# Side-chain replacements in a nanobody against a DNA polymerase V subunit

The target is the autoproteolytic subunit of bacterial translesion error-prone DNA polymerase V: MAVGALACARHRLPLAGEAVPAGFPSPAEEYLERPLDLNEYVAPRPEATFFVRVSGDSMIGAGIHHGDLLVVDRSQEPRPGNVVIALVDGEFTVKRLVREGEGLVLAPENEAYAPIALTPETEFSVWGVVRHVVHRV

The starting binder is a nanobody (VHH): QVQLQESGGGLVQAGGSLRLSCAASGFTVSGKNMGWYRQAPGKEREFVAAIIFLDSTKYADSVKGRFTISRDNAKNTVYLQMNSLKPEDTAVYYCAAKLLSGGTFYTYWGQGTQVTVSS

Predicted starting complex, target first:
Amino acid sequence: MAVGALACARHRLPLAGEAVPAGFPSPAEEYLERPLDLNEYVAPRPEATFFVRVSGDSMIGAGIHHGDLLVVDRSQEPRPGNVVIALVDGEFTVKRLVREGEGLVLAPENEAYAPIALTPETEFSVWGVVRHVVHRV
Amino acid sequence: QVQLQESGGGLVQAGGSLRLSCAASGFTVSGKNMGWYRQAPGKEREFVAAIIFLDSTKYADSVKGRFTISRDNAKNTVYLQMNSLKPEDTAVYYCAAKLLSGGTFYTYWGQGTQVTVSS
């Protein structure tokens, strides 16, 4: 798995003061908020933040597509509901951590893929919690 | 180094209870895949109970409702509470930990503690 660490360079760029509706755009240029440094926004703890490139399509229902860049926090304790990067049977995968009854499951966000049950027989480790996705349109 | 030390075994009458302890050193038990296994004479080691990530638990069908696995992170110790004991529960009980080290999973075992249930 190729992993990029965050470089600590500060670039503050304009942030529009109002949300732009997707179906009916409205101008927001006249109401600028405080400038946004994207590194500060996505990585408040930069020493624990890593970038990981997505391969495959098992998470498209979560808005995560092949070629996307994931912003991953390795200091956060994983909880049910989180999207995680996990090592399972020697391979890294991106899945949603879900509690099903008494058990835990790594669930895809794509019906073409099967969930992975987390049992005492499963060799797994959660590597980090996905906080953001950078998706190029 | 990783070490697991079981205690609490002994001789008990059928219907009785015992609590096994597994003291861990060299790693913290919190969040880890910790389990109990047992081996009766002439039989293969079999799964009894496990506690894994987010305290999810699993039990062998033969012990469900009678045995409870738990852990005390402050004492770095895993427990197996065994109630309504039967002669078929007689075995050496082993604590196990499945841990990731250097990208590889390893299973560590304790020395075992004898449980003998008399009829």

The site combines strand residues of the target, including L87, L97, L104, F124 and V126, with loop segments at E77 to P80 and L118 to E123. Numbering runs sequentially along each chain, without an antibody numbering scheme. All structures and outcomes here are computed rather than measured, so real binding may differ.

Each variant is made from, and compared with, the best design so far, called the incumbent. Replaced residues always belong to the binder.

## 1. S56->V

In CDR2, S56 hydrogen-bonds to the backbone of target E102 and rests against target L104. With valine here, predicted affinity rises, and the variant becomes the incumbent. V56 gives up the hydrogen bond but keeps the leucine contact. A small nonpolar side chain probably suits that neighbor well enough to outweigh the lost bond.

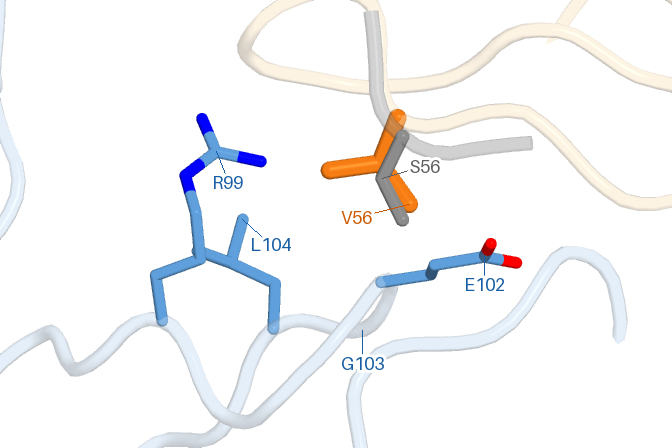
S56->V is shown near target R99, E102, G103 and L104, with the old side chain gray, the new one orange and target residues blue. In every panel, a dashed line is a polar contact in that particular model; the text counts only contacts that most of the models share.

## 2. V56->Q

The newly installed V56, lying against target L104, is exchanged for glutamine. Predicted affinity falls sharply, so valine stays. No reliable bound arrangement emerges. Glutamine is longer and more flexible than serine or valine, and its polar amide may be hard to accommodate beside the leucine.

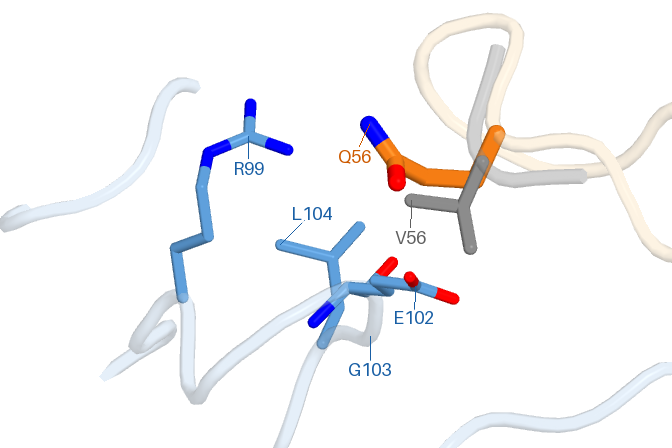
V56->Q is shown with target R99, E102, G103 and L104.

## 3. F105->K

F105 in CDR3 lays its ring against target E123 and F124. The lysine variant is a far poorer predicted binder and is set aside. It cannot be placed on the target with confidence. Although lysine could in principle pair with the glutamate, losing the broad aromatic surface appears to matter more.

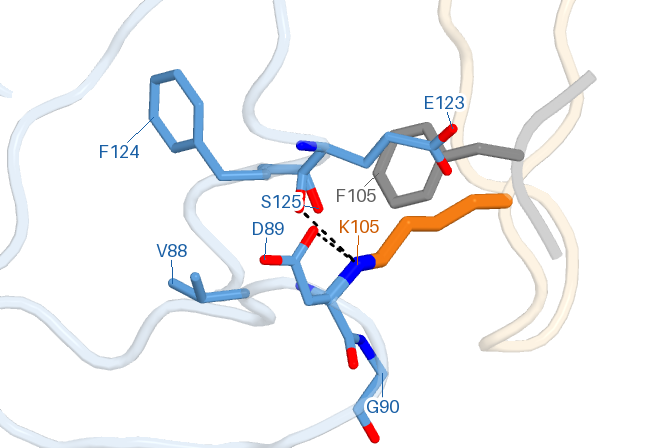
F105->K appears with nearby target residues, including D89, E123, F124 and S125.

## 4. A50->M

The methyl group of A50, in CDR2, meets target P120. When methionine takes its place, predicted affinity decreases greatly, and alanine is retained. The modelled complex is too uncertain to read contacts from. A plausible explanation is that the proline sits too close to leave room for a long side chain.

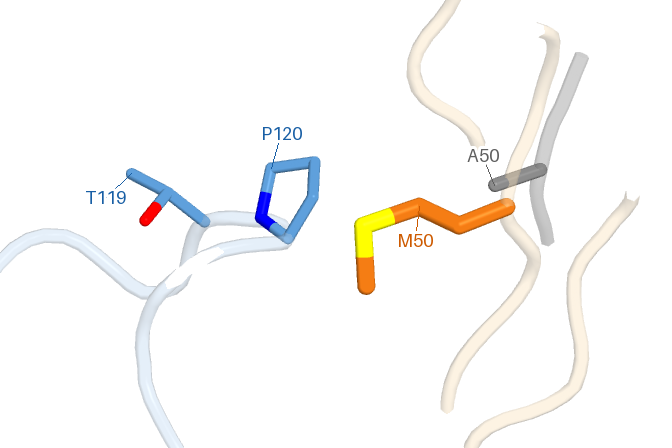
A50->M is drawn beside target T119 and P120.

## 5. F105->I

Isoleucine now replaces F105, the CDR3 neighbor of target E123 and F124. This variant is expected to be a much weaker binder, and the incumbent stands. No dependable binding geometry is found. Since isoleucine is also hydrophobic, the result suggests that the flat shape or reach of the ring matters here.

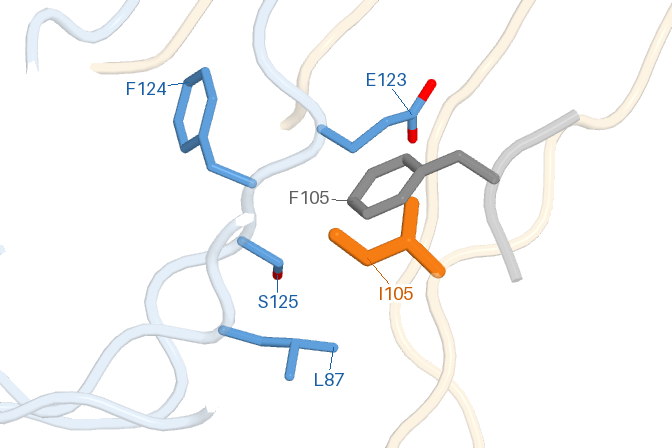
F105->I is shown with target L87, E123, F124 and S125.

## 6. A50->L

Leucine is tried in place of A50, which touches target P120. Predicted affinity falls steeply, and the replacement is dropped. The position of the nanobody on the target is left unresolved. Two larger nonpolar residues have now fared alike, which supports the idea of a tight space beside the proline.

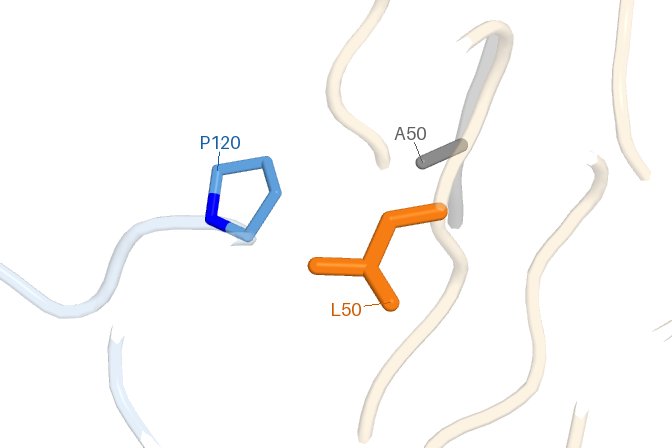
A50->L appears next to target P120.

## 7. F53->G

F53 in CDR2 contacts target P78, F124 and V126, and glycine removes its side chain altogether. The result is a far poorer predicted binder that is not carried forward. No trustworthy complex is obtained. Glycine presumably leaves this hydrophobic patch unfilled, and it may also loosen the CDR2 backbone.

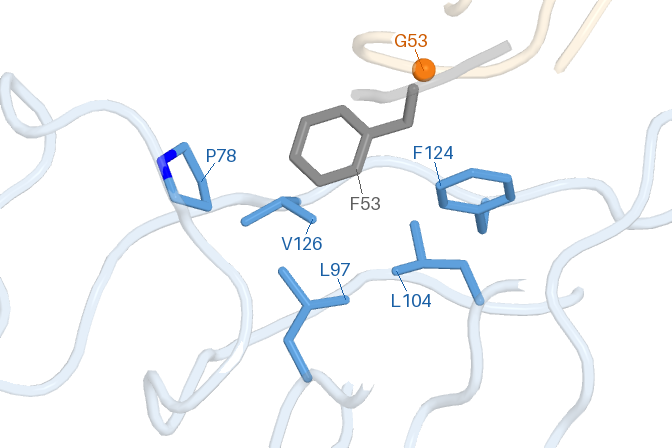
F53->G is laid onto the incumbent's pose, with target P78, L97, L104, F124 and V126.

## 8. L100->D

L100 in CDR3 leans on target L87. With aspartate here, predicted affinity is essentially unchanged, and the incumbent keeps its leucine. D100 only grazes target L87 and S125, while binder F105 picks up a contact with that same L87. The ring may be compensating, or position 100 may simply contribute little.

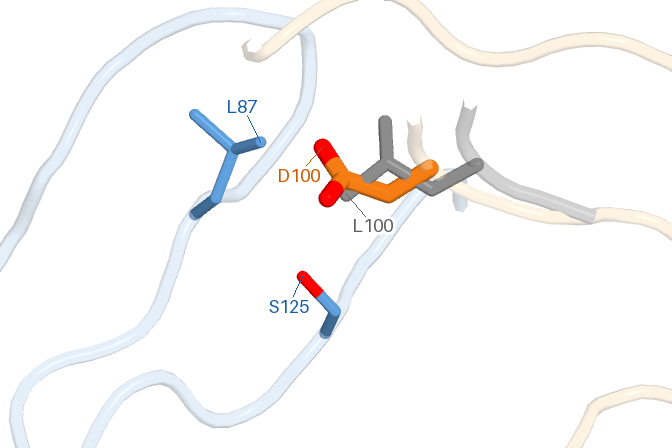
L100->D is drawn with target L87 and S125.

## 9. L54->S

L54 in CDR2 sits among target P80, L97 and L104. Serine makes the nanobody a much poorer predicted binder, so leucine remains. The prediction settles on no clear binding mode. A short hydroxyl-bearing side chain probably cannot cover the nonpolar surface that leucine buries.

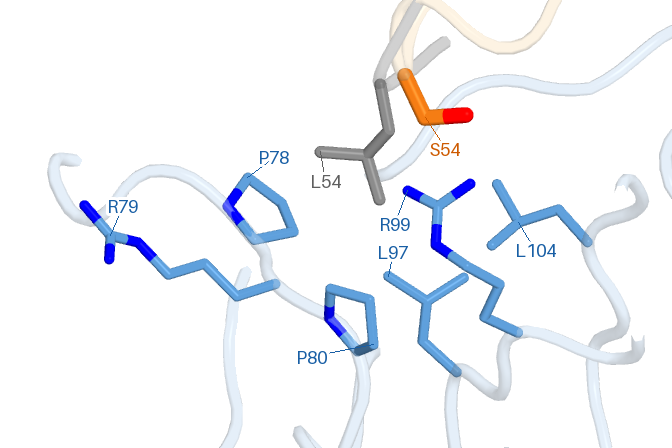
L54->S is superimposed on the incumbent's pose, near target residues including P80, L97, R99 and L104.

## 10. N33->Q

N33 in CDR1 forms a hydrogen bond to the backbone of target P120. Glutamine keeps the amide and adds one methylene group. Predicted affinity decreases sharply, and asparagine is kept. No credible interface is available to inspect, but hydrogen bonds depend on distance and angle, and the longer side chain may overshoot its partner.

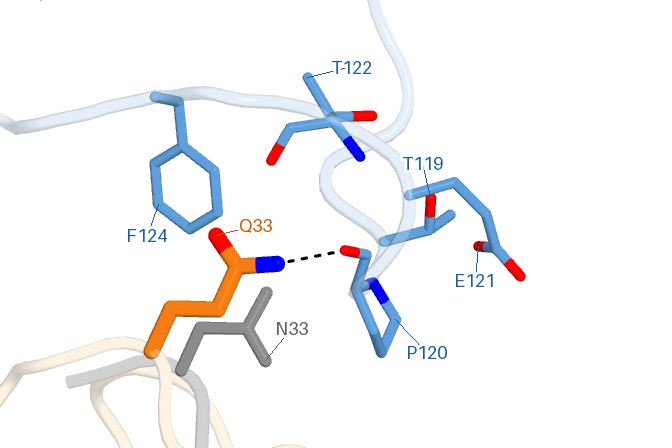
N33->Q is shown with target T119, P120, E121, T122 and F124.

## 11. I52->E

I52 in CDR2 nestles against target T119, P120 and F124. The glutamate variant is expected to be a far weaker binder and is discarded. Its placement on the target is uncertain. Burying a carboxylate against proline and phenylalanine is likely to be costly, and the acidic residues of the target loop may add repulsion.

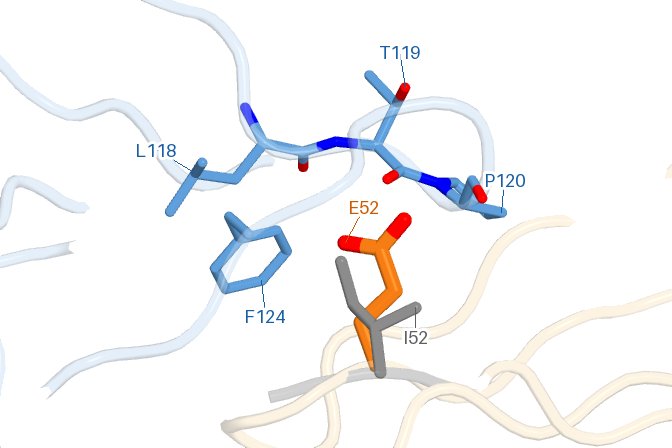
I52->E is overlaid on the incumbent's pose, with target L118, T119, P120 and F124.

## 12. N33->D

Aspartate, nearly identical in shape to asparagine, replaces N33 at its hydrogen bond with the backbone of target P120. Predicted affinity falls by a wide margin, leaving the incumbent in place. The variant yields no well-defined complex, though chemistry suggests a reason. Within a chain, proline has no backbone NH and offers only a carbonyl acceptor. Asparagine can donate a hydrogen bond to it, whereas ionized aspartate cannot.

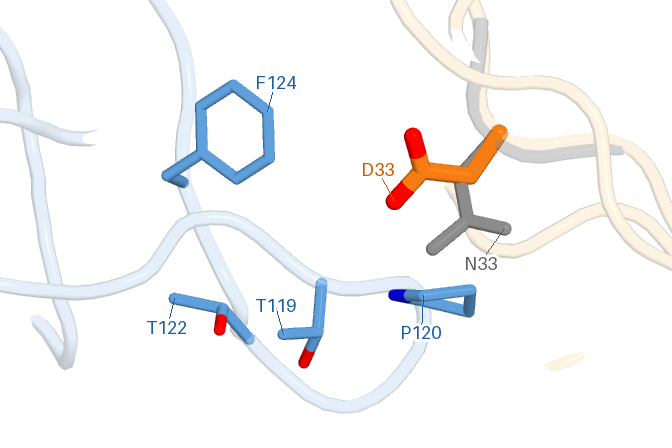
N33->D is laid onto the incumbent's pose, beside target T119, P120, T122 and F124.

## 13. K58->F

K58 in CDR2 lies along target P120 and forms a salt bridge with target E121. With phenylalanine, predicted affinity increases, and this variant becomes the incumbent, carrying S56->V + K58->F.

The salt bridge is gone, and F58 covers target T119 and P120. Binder framework residue F47 also gains contact with that proline, while binder I52 trades target T119 and P120 for target L118. Aromatic rings often pack well on proline, which may be worth more than a salt bridge that competes with water. The neighboring adjustments could also contribute.

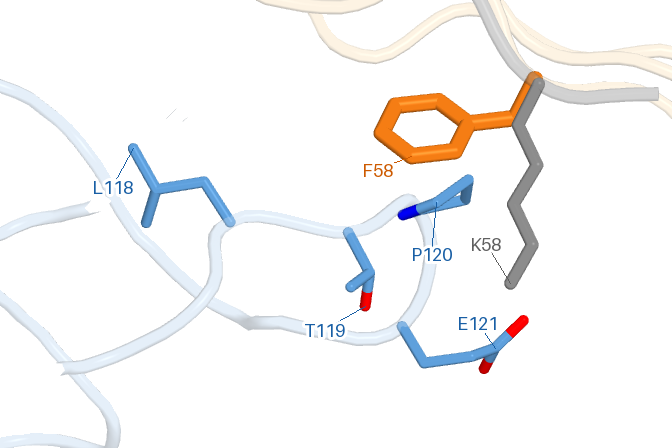
K58->F appears with target L118, T119, P120 and E121.

## 14. F58->I

The F58 ring over target T119 and P120 is exchanged for isoleucine. This gives a much poorer predicted binder, so phenylalanine stays. No bound orientation is predicted with confidence. Hydrophobicity alone seems insufficient: lysine and phenylalanine both extend to the proline, whereas the shorter, beta-branched isoleucine may not.

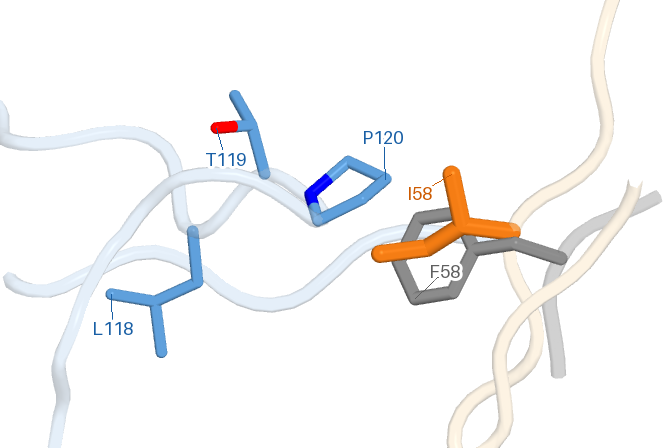
F58->I is drawn beside target L118, T119 and P120.

## 15. T104->K

The binder's T104, in CDR3, has no persistent contact with the target. Predicted affinity stays about level with lysine, and threonine is retained. K104 finds no lasting partner either, which probably explains why the added length and charge make so little difference.

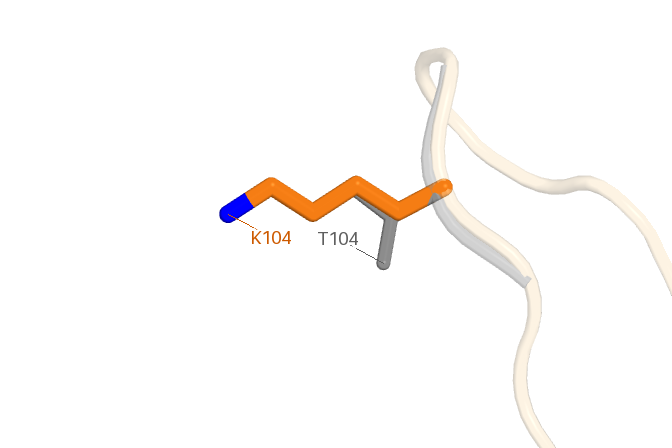
T104->K is shown with no target residue close enough to be drawn.

## 16. I52->T

In the incumbent, I52 touches target L118 and F124. Threonine preserves its beta branch but is smaller and more polar. Predicted affinity decreases greatly, and isoleucine is kept. The complex is too poorly defined to assign contacts. Together with the glutamate variant, this points to a need for nonpolar bulk at position 52.

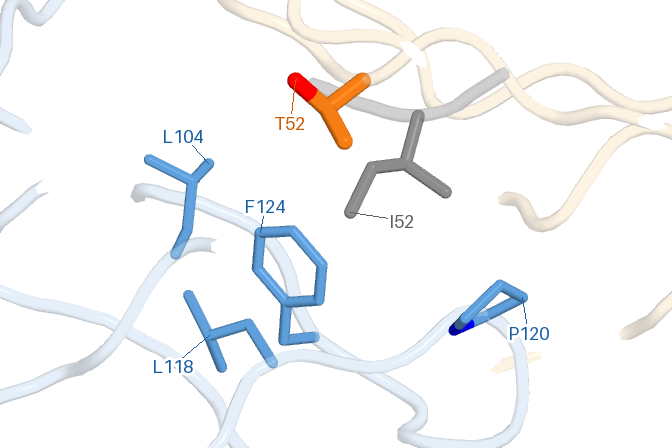
I52->T appears with target L104, L118, P120 and F124.

## 17. F105->V

Valine replaces F105 where it meets target E123 and F124. The variant is expected to be a weaker binder and is not adopted. V105 only brushes target L87, E123 and S125.

The effects spread across the interface. Binder F53 gains contact with target L118, binder L54 makes a backbone hydrogen bond to target E77, and binder K98 forms a salt bridge with target E123. Meanwhile, binder N33 and A50 lose their hold on target P120, and binder I52 parts from target L118. The ring may therefore help seat the whole nanobody. The contacts do not explain why valine costs less than isoleucine.

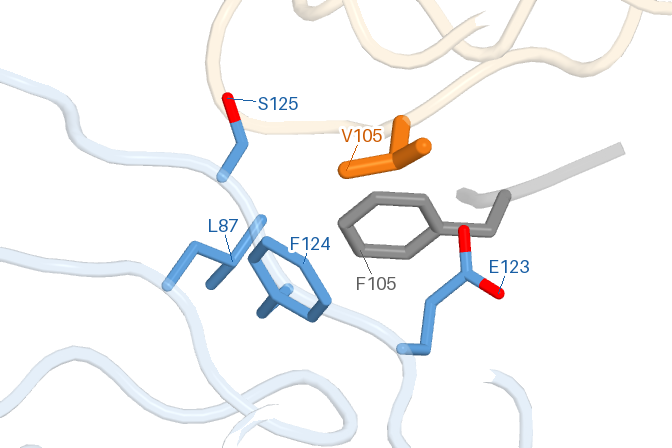
F105->V is shown with target L87, E123, F124 and S125.

## 18. F53->L

F53 occupies the patch formed by target P78, L97, L104, F124 and V126. The leucine variant is a better predicted binder and becomes the incumbent. L53 keeps all those partners except V126, and binder L54 gains contact with target R79. Unlike glycine, leucine preserves hydrophobic bulk, and its smaller size may let CDR2 settle more comfortably than the ring does.

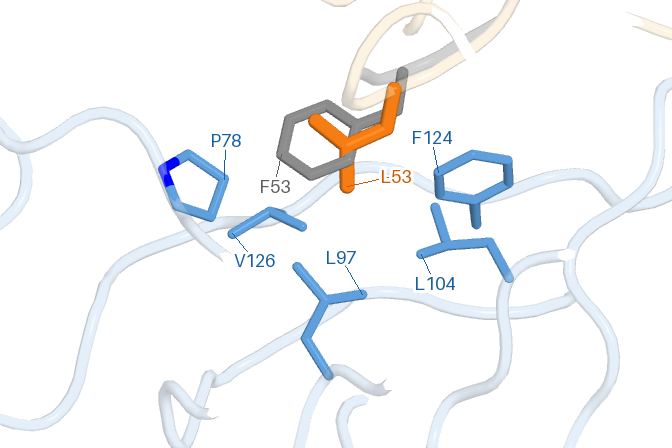
F53->L is drawn among target P78, L97, L104, F124 and V126.

## The resulting design and what the target favors

The best design overall carries S56->V + K58->F + F53->L and is a far better predicted binder than the start, with a confidently modelled interface.

Its sequence is: QVQLQESGGGLVQAGGSLRLSCAASGFTVSGKNMGWYRQAPGKEREFVAAIILLDVTFYADSVKGRFTISRDNAKNTVYLQMNSLKPEDTAVYYCAAKLLSGGTFYTYWGQGTQVTVSS

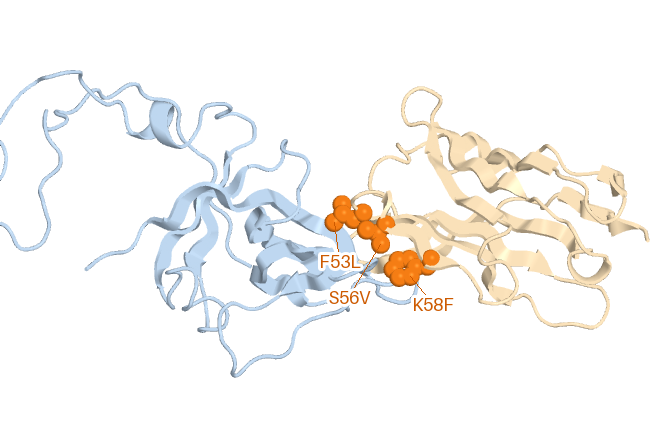
The whole final complex is shown with the target pale blue, the binder pale orange and the side chains that differ from the start as orange spheres.

On the hydrophobic patch around target L97, L104 and F124, the predictions favor aliphatic CDR2 side chains: isoleucine at 52, leucine at 53 and 54, and compact valine at 56. They disfavor removing the side chain at 53, and every polar or charged residue compared at 52, 54 and 56 does less well.

Around target P120, they favor a close fit: small alanine at binder position 50, an aromatic ring at 58 and the short hydrogen-bond donor asparagine at 33. The replacements to avoid are bulkier residues at 50, isoleucine at 58, and a longer amide or an acid at 33. Binder F47 and K98 also contact this proline, although no variant tests them.

In CDR3, the predictions favor phenylalanine at 105, lying against target L87, E123, F124 and S125, over lysine or a branched aliphatic residue. Binder positions 100 and 104 each tolerate the one charged replacement tried, so they appear better places for polarity than the closely packed center of the interface.